# Designing a nanobody against ZapA

The target is the cell division protein ZapA from Hyphomicrobiales.

Target sequence: MAQITVTINGKAFRMACDDGEEDRLMGLGNRFDGWIAELRDAFGEIGDLRLTVMAGIMATDQLAELERKNAELEIELKRLKEAQSQASVSKTRHETEVAEVIDRTAARLEVLSEHLSKTLKPQ

Starting nanobody, numbered sequentially along the chain: EVQLAESGGGLVEPGGSLRLSCAASGRDFNIFLMGWGRQAPGKQRELVATILRNGATNYVDSVKGRFTISRDNAKNTVYLQMNSLKPEDTAVYYCNALYFTSSGGLANSWGQGTQVTVSS

Predicted complex (target, then binder):
């Protein structure tokens, strides 16, 4: 277990994290701090608690938007997989139909060849 | 970057109404919040009404019950219906957008402003 210090809105917060997660969590903290700075620019000095709550709401809103986009992508992926499966089934059916025609044609040629052999033998 | 175009300002008598409109345009933007700020002569600009992507609204106390913010997400347009206007509402009204950039940063844009004057 490791510890990091994240600076949010000018205040230091010590956080425990799994080994190897230090850089990722520092990056998240820096992004969050940057969002608070932009909110302060837009809303003015409305208080540290309100700014932090707004940043949290903003993060939650972005998560919801990404969940929506992910669900849309899952639907499109299912649709494309179904289309791919139908194309494969159609190809196999056509190959089977061609094979059946070839077999019927070969059978008719064998019958004709046998008939011609009987007719043309010296007889 | 997001560009904002305001309209709807003007002169109105106390008790009257005005409707402000603001259209957002640009590429590759993901608008989290739109809103209206105002700046009276000699004062700092203040946000008076905001609306989130999901429709949630917030107002400062001085305009609650009189102003209504709404948004048309399909057009990226925000509206401010201002009723029961008072002389103290006189200000330049600025449209605001807070949006995510393609790099995941947050950016803040303001429009050029539209004058609202409430006077007899």

All structures and binding effects described here are computed, and none has been measured.

## 1. F32→W

The F32→W variant shows better predicted binding than the starting nanobody. With phenylalanine at this CDR1 position, the binder cannot be placed reliably on ZapA. With tryptophan, it lies against the target's M58 and forms a hydrogen bond to its D61. The indole ring plausibly suits this spot because it combines a broad nonpolar face with an NH donor. This variant becomes the current lead.

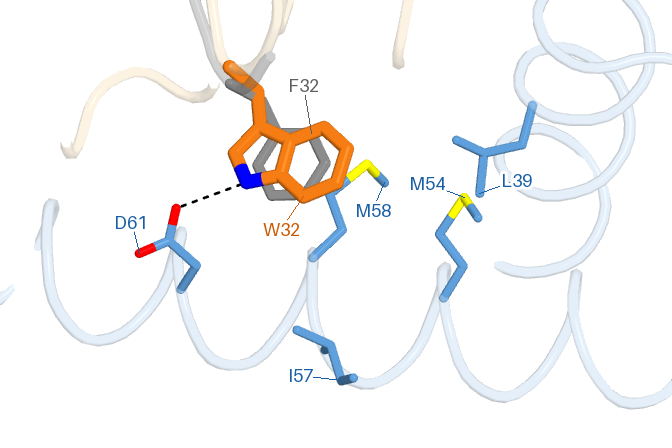
F32→W near target residues M54, M58 and D61, with the old side chain in gray, the new one in orange and the target's residues in blue. Throughout, dashed lines are the polar contacts of just the one model drawn; the text follows the consensus of the predictions, so the two can differ.

## 2. F100→V

F100→V, in CDR3, renders the binder less potent in the prediction. Phenylalanine spans the target's W35, M58 and Q62, whereas the shorter valine misses M58. The binder's L106 gains contact with target L39, but hydrogen bonds disappear from binder W32 to target D61 and from binder R53 to target Q62. In this setting, the smaller side chain seems to give up more than it recovers. The lead is unchanged.

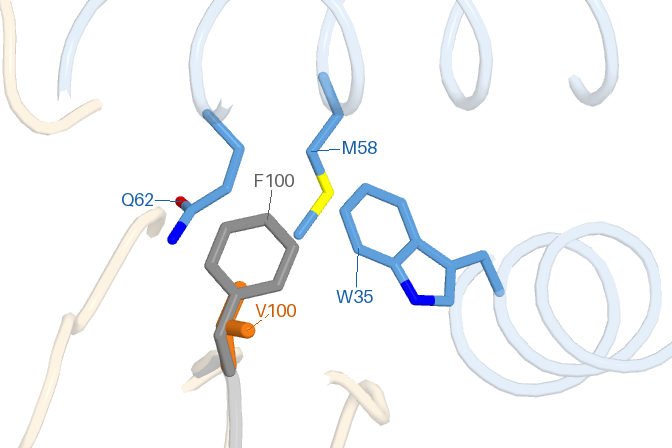
F100→V beside target residues W35, M58 and Q62.

## 3. L106→A

The L106→A variant probably binds more strongly, according to the model. Alanine at this CDR3 position keeps leucine's contacts with the target's W35 and E38 but gives up M58. Meanwhile, the binder's L98 settles against target L39 and M58, and its N108 trades a hydrogen bond to target D41 for one to E38. Removing bulk may let the rest of the loop fit the helical surface better. The mutation joins the lead.

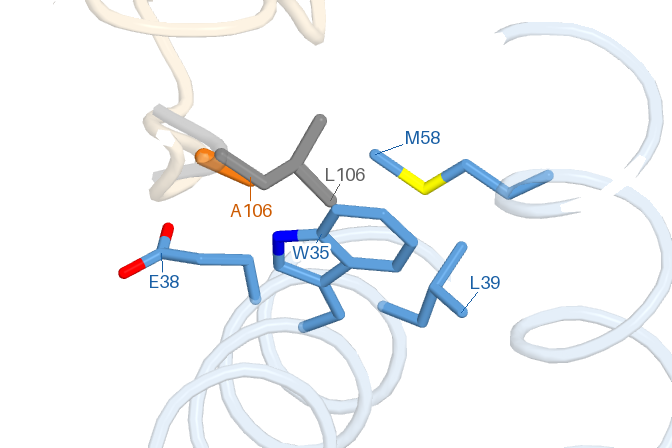
L106→A among target residues W35, E38, L39 and M58.

## 4. F100→Y + G105→F + N108→Y

This variant shows far poorer predicted binding, and no dependable model of its complex emerges. All three mutations lie in CDR3. In the lead, F100 rests on the target's W35, M58 and Q62, G105 grazes its W35, and N108 hydrogen-bonds with its E38. The new aromatic side chains could crowd the loop or disturb that polar pairing, but their effects cannot be separated. None is kept.

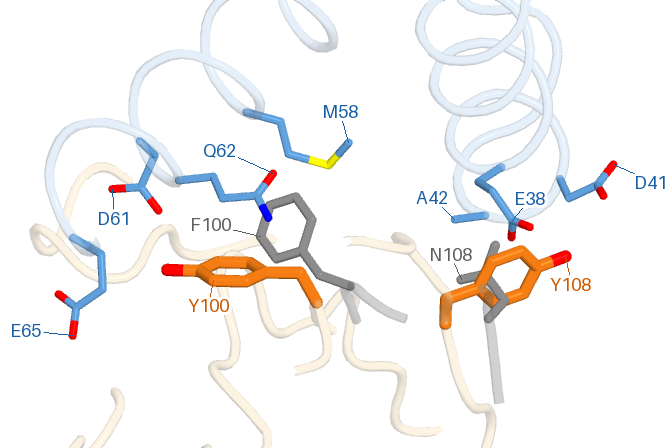
N108→Y and F100→Y, with target residues E38, D41, M58 and Q62.

## 5. N96→E + L98→N + A106→R

These CDR3 mutations are predicted to render the binder much less potent, leaving its position on ZapA uncertain. Before the change, N96 lightly brushes the target's A42, L98 covers its L39 and M58, and A106 fits against its W35 and E38. Polar and charged groups are costly to bury against nonpolar side chains, which may explain the result, although no single mutation can be blamed. The lead stands.

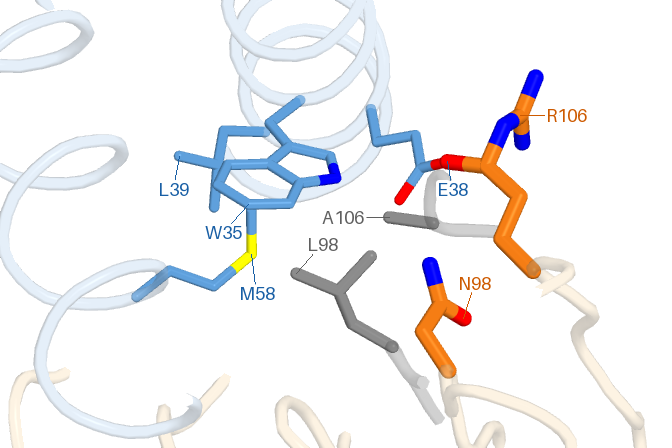
A106→R and L98→N near target residues W35, E38, L39 and M58.

## 6. R53→D + G105→V + N108→D

This variant is expected to bind much less strongly, and the model finds no convincing way to dock it. In the lead, R53 of CDR2 forms a salt bridge with the target's D61, hydrogen-bonds to Q62 and lies along E65. In CDR3, N108 pairs with target E38, while G105 only skims target W35. Both new aspartates would face acidic residues, so repulsion is a reasonable suspect, though valine may contribute. The variant is dropped.

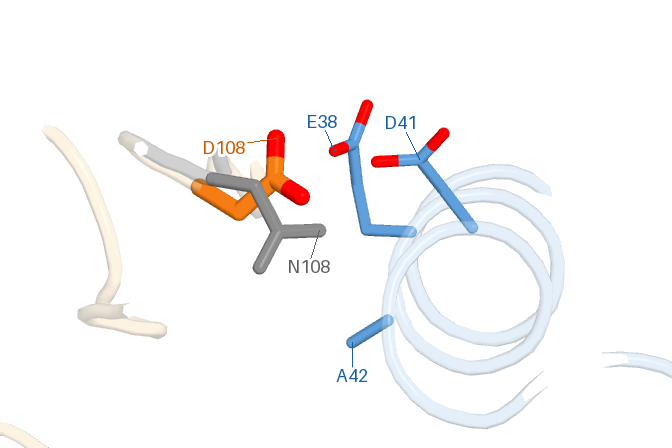
N108→D near target residues E38, D41 and A42, with the variant laid onto the earlier design's pose.

## 7. F29→V + L98→I + F100→V

The F29→V + L98→I + F100→V variant shows better computed binding and becomes the current lead. Position 29, in CDR1, has no lasting contact with ZapA before or after. In CDR3, I98 keeps leucine's contacts with the target's L39 and M58, while V100 retains W35 and Q62 but loses M58.

Elsewhere, the binder's N108 gains a hydrogen bond to target D41 and contact with A42, and its N30 switches from target Q62 to E65. Hydrogen bonds from binder W32 to target D61 and from binder R53 to the D61 backbone disappear. F100→V alone was unfavorable in an earlier lead, so either its effect depends on its surroundings or the other mutations outweigh it.

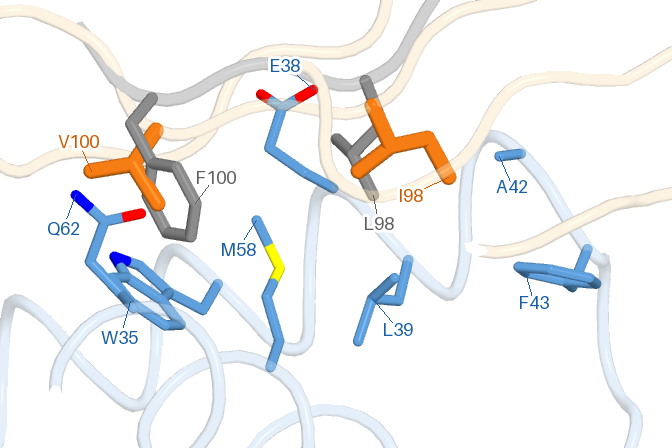
L98→I and F100→V against target residues W35, L39, M58 and Q62.

## 8. G104→L

G104→L leaves the binder's predicted potency about the same. Glycine at this CDR3 position hydrogen-bonds through its backbone to the target's W35. Leucine preserves that bond and adds side-chain contact with target R31. An extra contact evidently need not bring a net benefit, and the lead keeps its glycine.

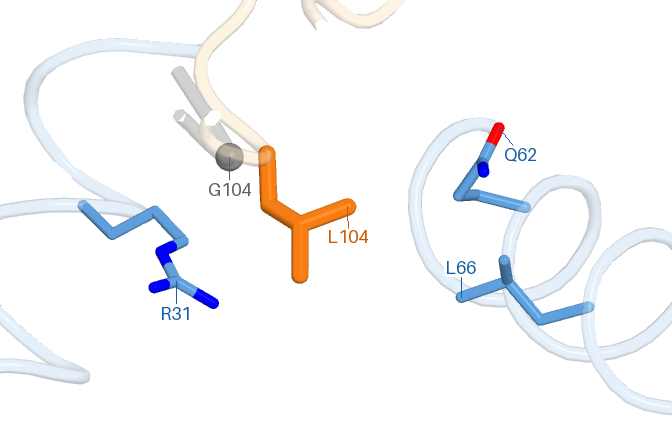
G104→L near target residues R31, Q62 and L66.

## 9. V100→T + G105→I + N108→D

This CDR3 variant probably binds far less strongly, on the computed evidence. T100 keeps valine's contacts with the target's W35 and Q62 and adds a hydrogen bond to Q62. I105, like glycine, only grazes target W35. D108 retains a backbone bond to target E38, but loses asparagine's hydrogen bond to D41 and places a negative charge near both acids.

New links from binder R53 to target E65 and from the binder's T101 backbone to target Q62 do not compensate, and binder N30 loses its bond to E65. Repulsion at position 108 is the likeliest explanation, although that mutation is not isolated. The lead is retained.

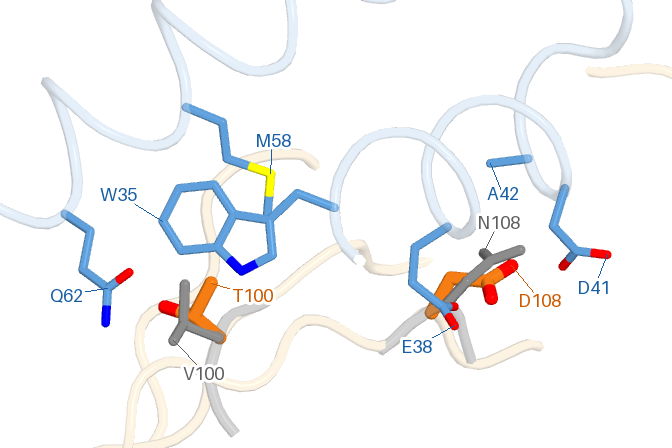
N108→D and V100→T, with target residues W35, E38, D41 and Q62.

## 10. N30→S + G104→L + G105→N

This variant shows better predicted binding and takes over as the lead. In CDR1, S30 hydrogen-bonds to the target's Q62, where asparagine reached E65. In CDR3, L104 keeps the backbone bond to target W35, adds one to R31 and leans against that arginine. N105 touches target R31 and W35 only lightly, much as glycine did W35.

The binder's R53 also gains a salt bridge to target E65, and its N108 bonds more extensively with target E38, while its T50 leaves target F43. Since G104→L alone made little difference, the gain appears to need one or both of the accompanying mutations.

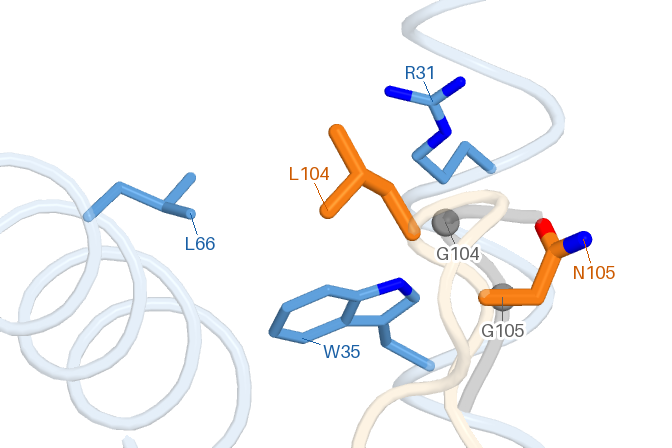
G104→L and G105→N near target residues R31, W35 and L66.

## 11. R53→Y + I98→L + L104→G

Together these mutations render the binder far less potent in the model. In CDR2, Y53 touches and hydrogen-bonds to the target's D61 but cannot reproduce arginine's salt bridges to D61 and E65. In CDR3, I98 by now reaches target L39, A42, F43 and M58, whereas leucine meets only L39 and M58. G104 loses hold of target R31.

Binder W32 and W110 gain hydrogen bonds to target D61 and D41, respectively, while binder S30 loses its bond to Q62. The gains seem a poor exchange for the lost charge pairing and nonpolar contact. The lead does not change.

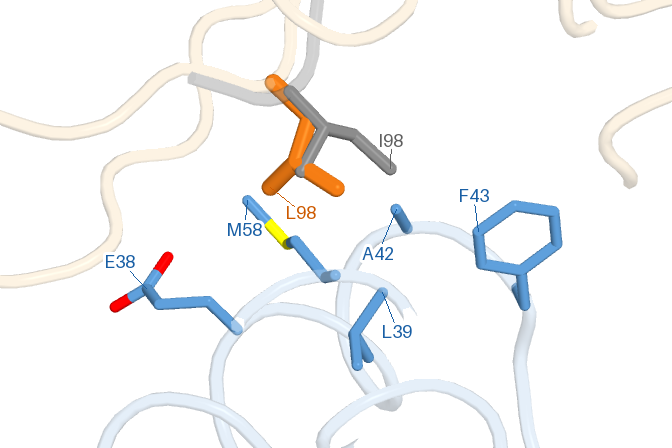
I98→L beside target residues L39, A42, F43 and M58.

## 12. Y99→R

The Y99→R variant is expected to bind much less strongly, with no trustworthy placement on ZapA. This CDR3 tyrosine makes only marginal contact with the target's M58, so direct contacts do not explain the loss. It may instead support the shape of the loop. Tyrosine stays.

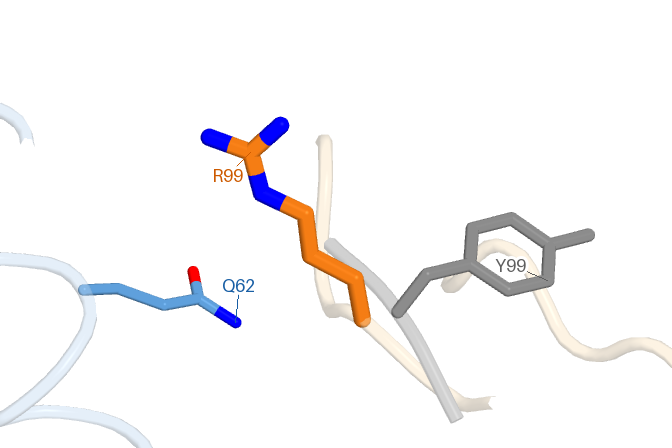
Y99→R near target residue Q62.

## 13. W32→L + S103→Y + L104→I

This variant shows far poorer computed binding, and its docking becomes unreliable. In the lead, W32 of CDR1 lies on the target's M58 and D61. In CDR3, S103 brushes target R31, and L104 makes backbone bonds to R31 and W35. Losing the broad indole ring is a plausible cause, consistent with the earlier benefit of F32→W, but the added bulk at 103 or altered branching at 104 could also matter. None is carried forward.

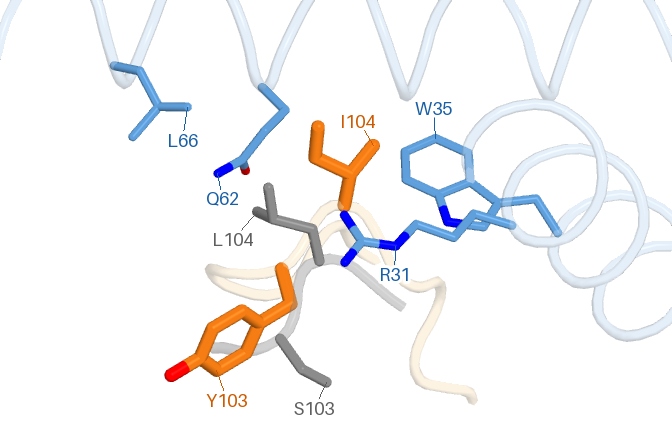
L104→I and S103→Y, with target residues R31, W35, Q62 and L66.

## 14. S30→D + Y99→D + L104→S

These mutations are predicted to render the binder much less potent, and no well-defined complex results. They replace the CDR1 serine that bonds to the target's Q62, the CDR3 tyrosine at the edge of its M58, and the CDR3 leucine against its R31. Added negative charge may suit this largely acidic site poorly, and Y99 has already proved sensitive to replacement. The current lead remains.

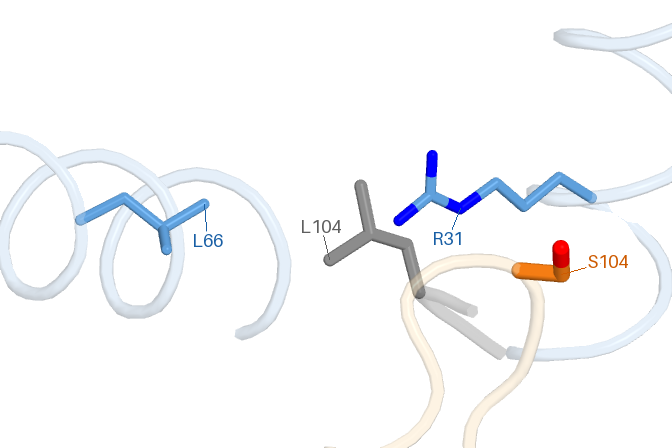
L104→S near target residues R31 and L66.

## 15. S30→H + W32→V + N108→M

By prediction, this variant binds far less strongly, and its orientation on ZapA is unresolved. In the lead's CDR1, S30 bonds to the target's Q62 and W32 covers its M58 and D61. In CDR3, N108 hydrogen-bonds with target E38 and D41. Valine offers much less surface than tryptophan, and methionine lacks asparagine's amide, so either could be responsible, as could the bulkier histidine. The variant is set aside.

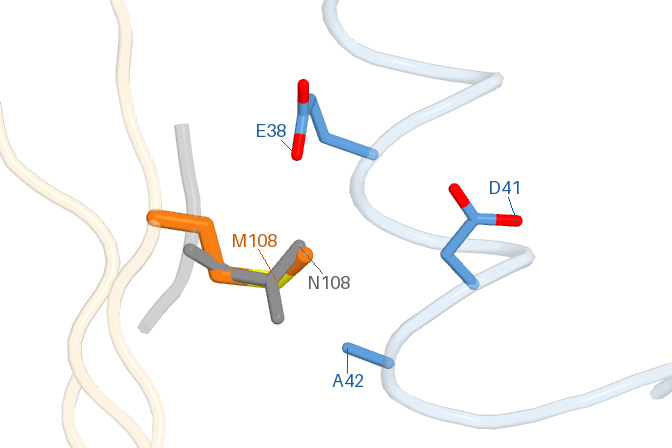
N108→M beside target residues E38, D41 and A42.

## 16. A106→L

The A106→L variant shows much poorer predicted binding. Leucine in this CDR3 position keeps alanine's contacts with the target's W35 and E38 and adds L39 and M58. However, binder S30 loses its hydrogen bond to target Q62, and binder R53 loses both its salt bridge and its close contact with target E65. The larger side chain may shift the whole binder, sacrificing distant interactions for local ones. The result mirrors that of L106→A, and the lead keeps alanine.

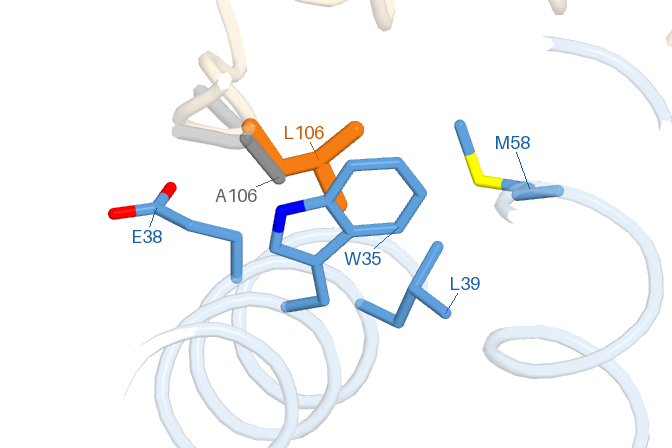
A106→L among target residues W35, E38, L39 and M58.

## 17. S102→E + L104→G + A106→L

This CDR3 combination renders the binder far less potent in the calculation. Neither serine nor glutamate at 102 engages ZapA consistently. G104 keeps the backbone bond to target W35 but gives up R31, and L106 again extends to target L39 and M58. Binder I98 loses target L39 and A42, and binder S30 loses target Q62. A106→L is harmful by itself in the model and could account for much of this result. The lead is unchanged.

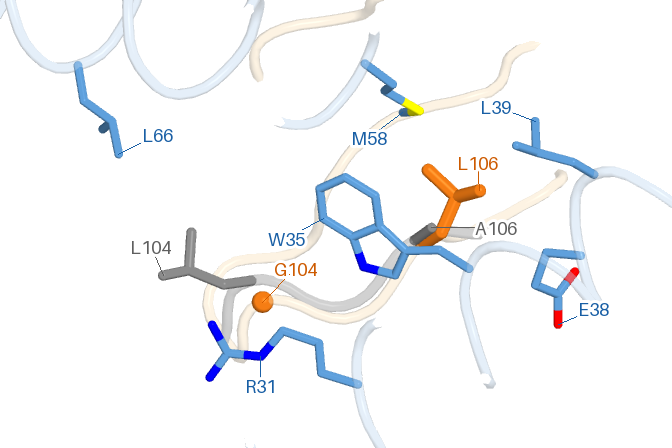
A106→L and L104→G, with target residues R31, W35, L39 and M58.

## 18. L33→Q

The L33→Q variant is predicted to bind much less strongly, and it cannot be docked with any certainty. This CDR1 leucine rests against the target's F43. Glutamine is similar in size but ends in a polar amide, so the position appears to need a nonpolar partner for the aromatic ring. Leucine is retained.

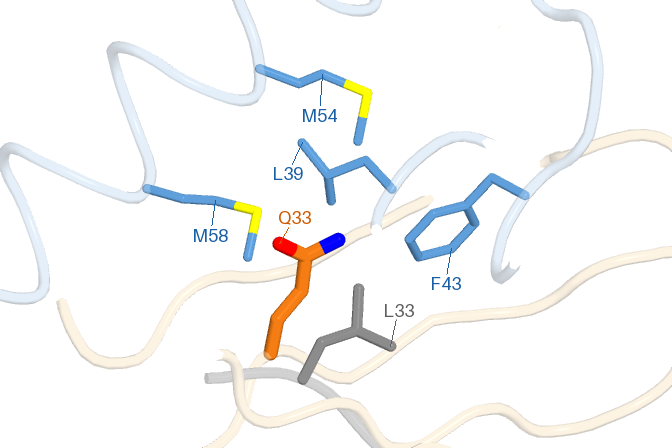
L33→Q near target residues L39, F43, M54 and M58.

## What the target wants from a binder

The best design is variant 10, which carries F29→V + N30→S + F32→W + L98→I + F100→V + G104→L + G105→N + L106→A. Its predicted binding is far better than that of the starting nanobody, and its interface is modelled with confidence.

Final sequence: EVQLAESGGGLVEPGGSLRLSCAASGRDVSIWLMGWGRQAPGKQRELVATILRNGATNYVDSVKGRFTISRDNAKNTVYLQMNSLKPEDTAVYYCNAIYVTSSLNAANSWGQGTQVTVSS

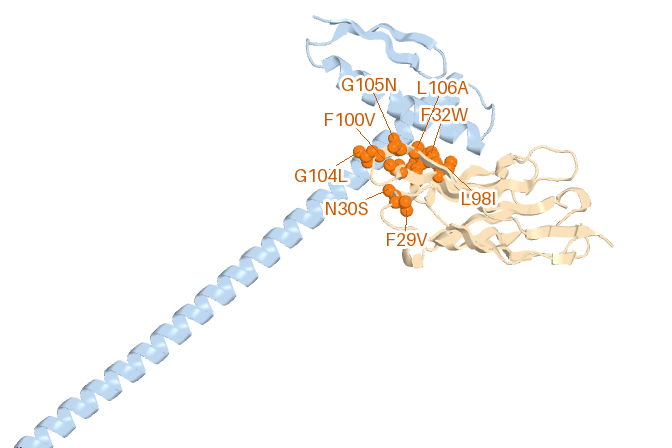
The whole final complex, with the target in pale blue, the binder in pale orange and the side chains that differ from the start as orange spheres.

The predictions favor nonpolar side chains over the helical patch formed by the target's W35, L39, A42, F43 and M58. On the binder, this means tryptophan at 32, leucine at 33 and isoleucine at 98, supported by framework residues L47 and W110. Binder position 106 does better with alanine than with leucine, even though leucine touches more of the target. Valine serves at 100, but only in combination, and tyrosine at 99 is worth keeping despite its slight contact.

Around that patch, the predictions favor complementary polar groups. Binder R53 pairs with target D61 and E65, binder N108 hydrogen-bonds with target E38 and D41, and binder S30 reaches target Q62. The backbone of binder L104 engages target R31 and W35. These preferences are less certain because they rest mainly on combined mutations.

The models argue against acidic side chains at binder positions 53 and 108, polar replacements at 33 and 98, smaller side chains at 32, charge at 99 and extra bulk at 106. They favor a new contact only when the rest of the interface can accommodate it.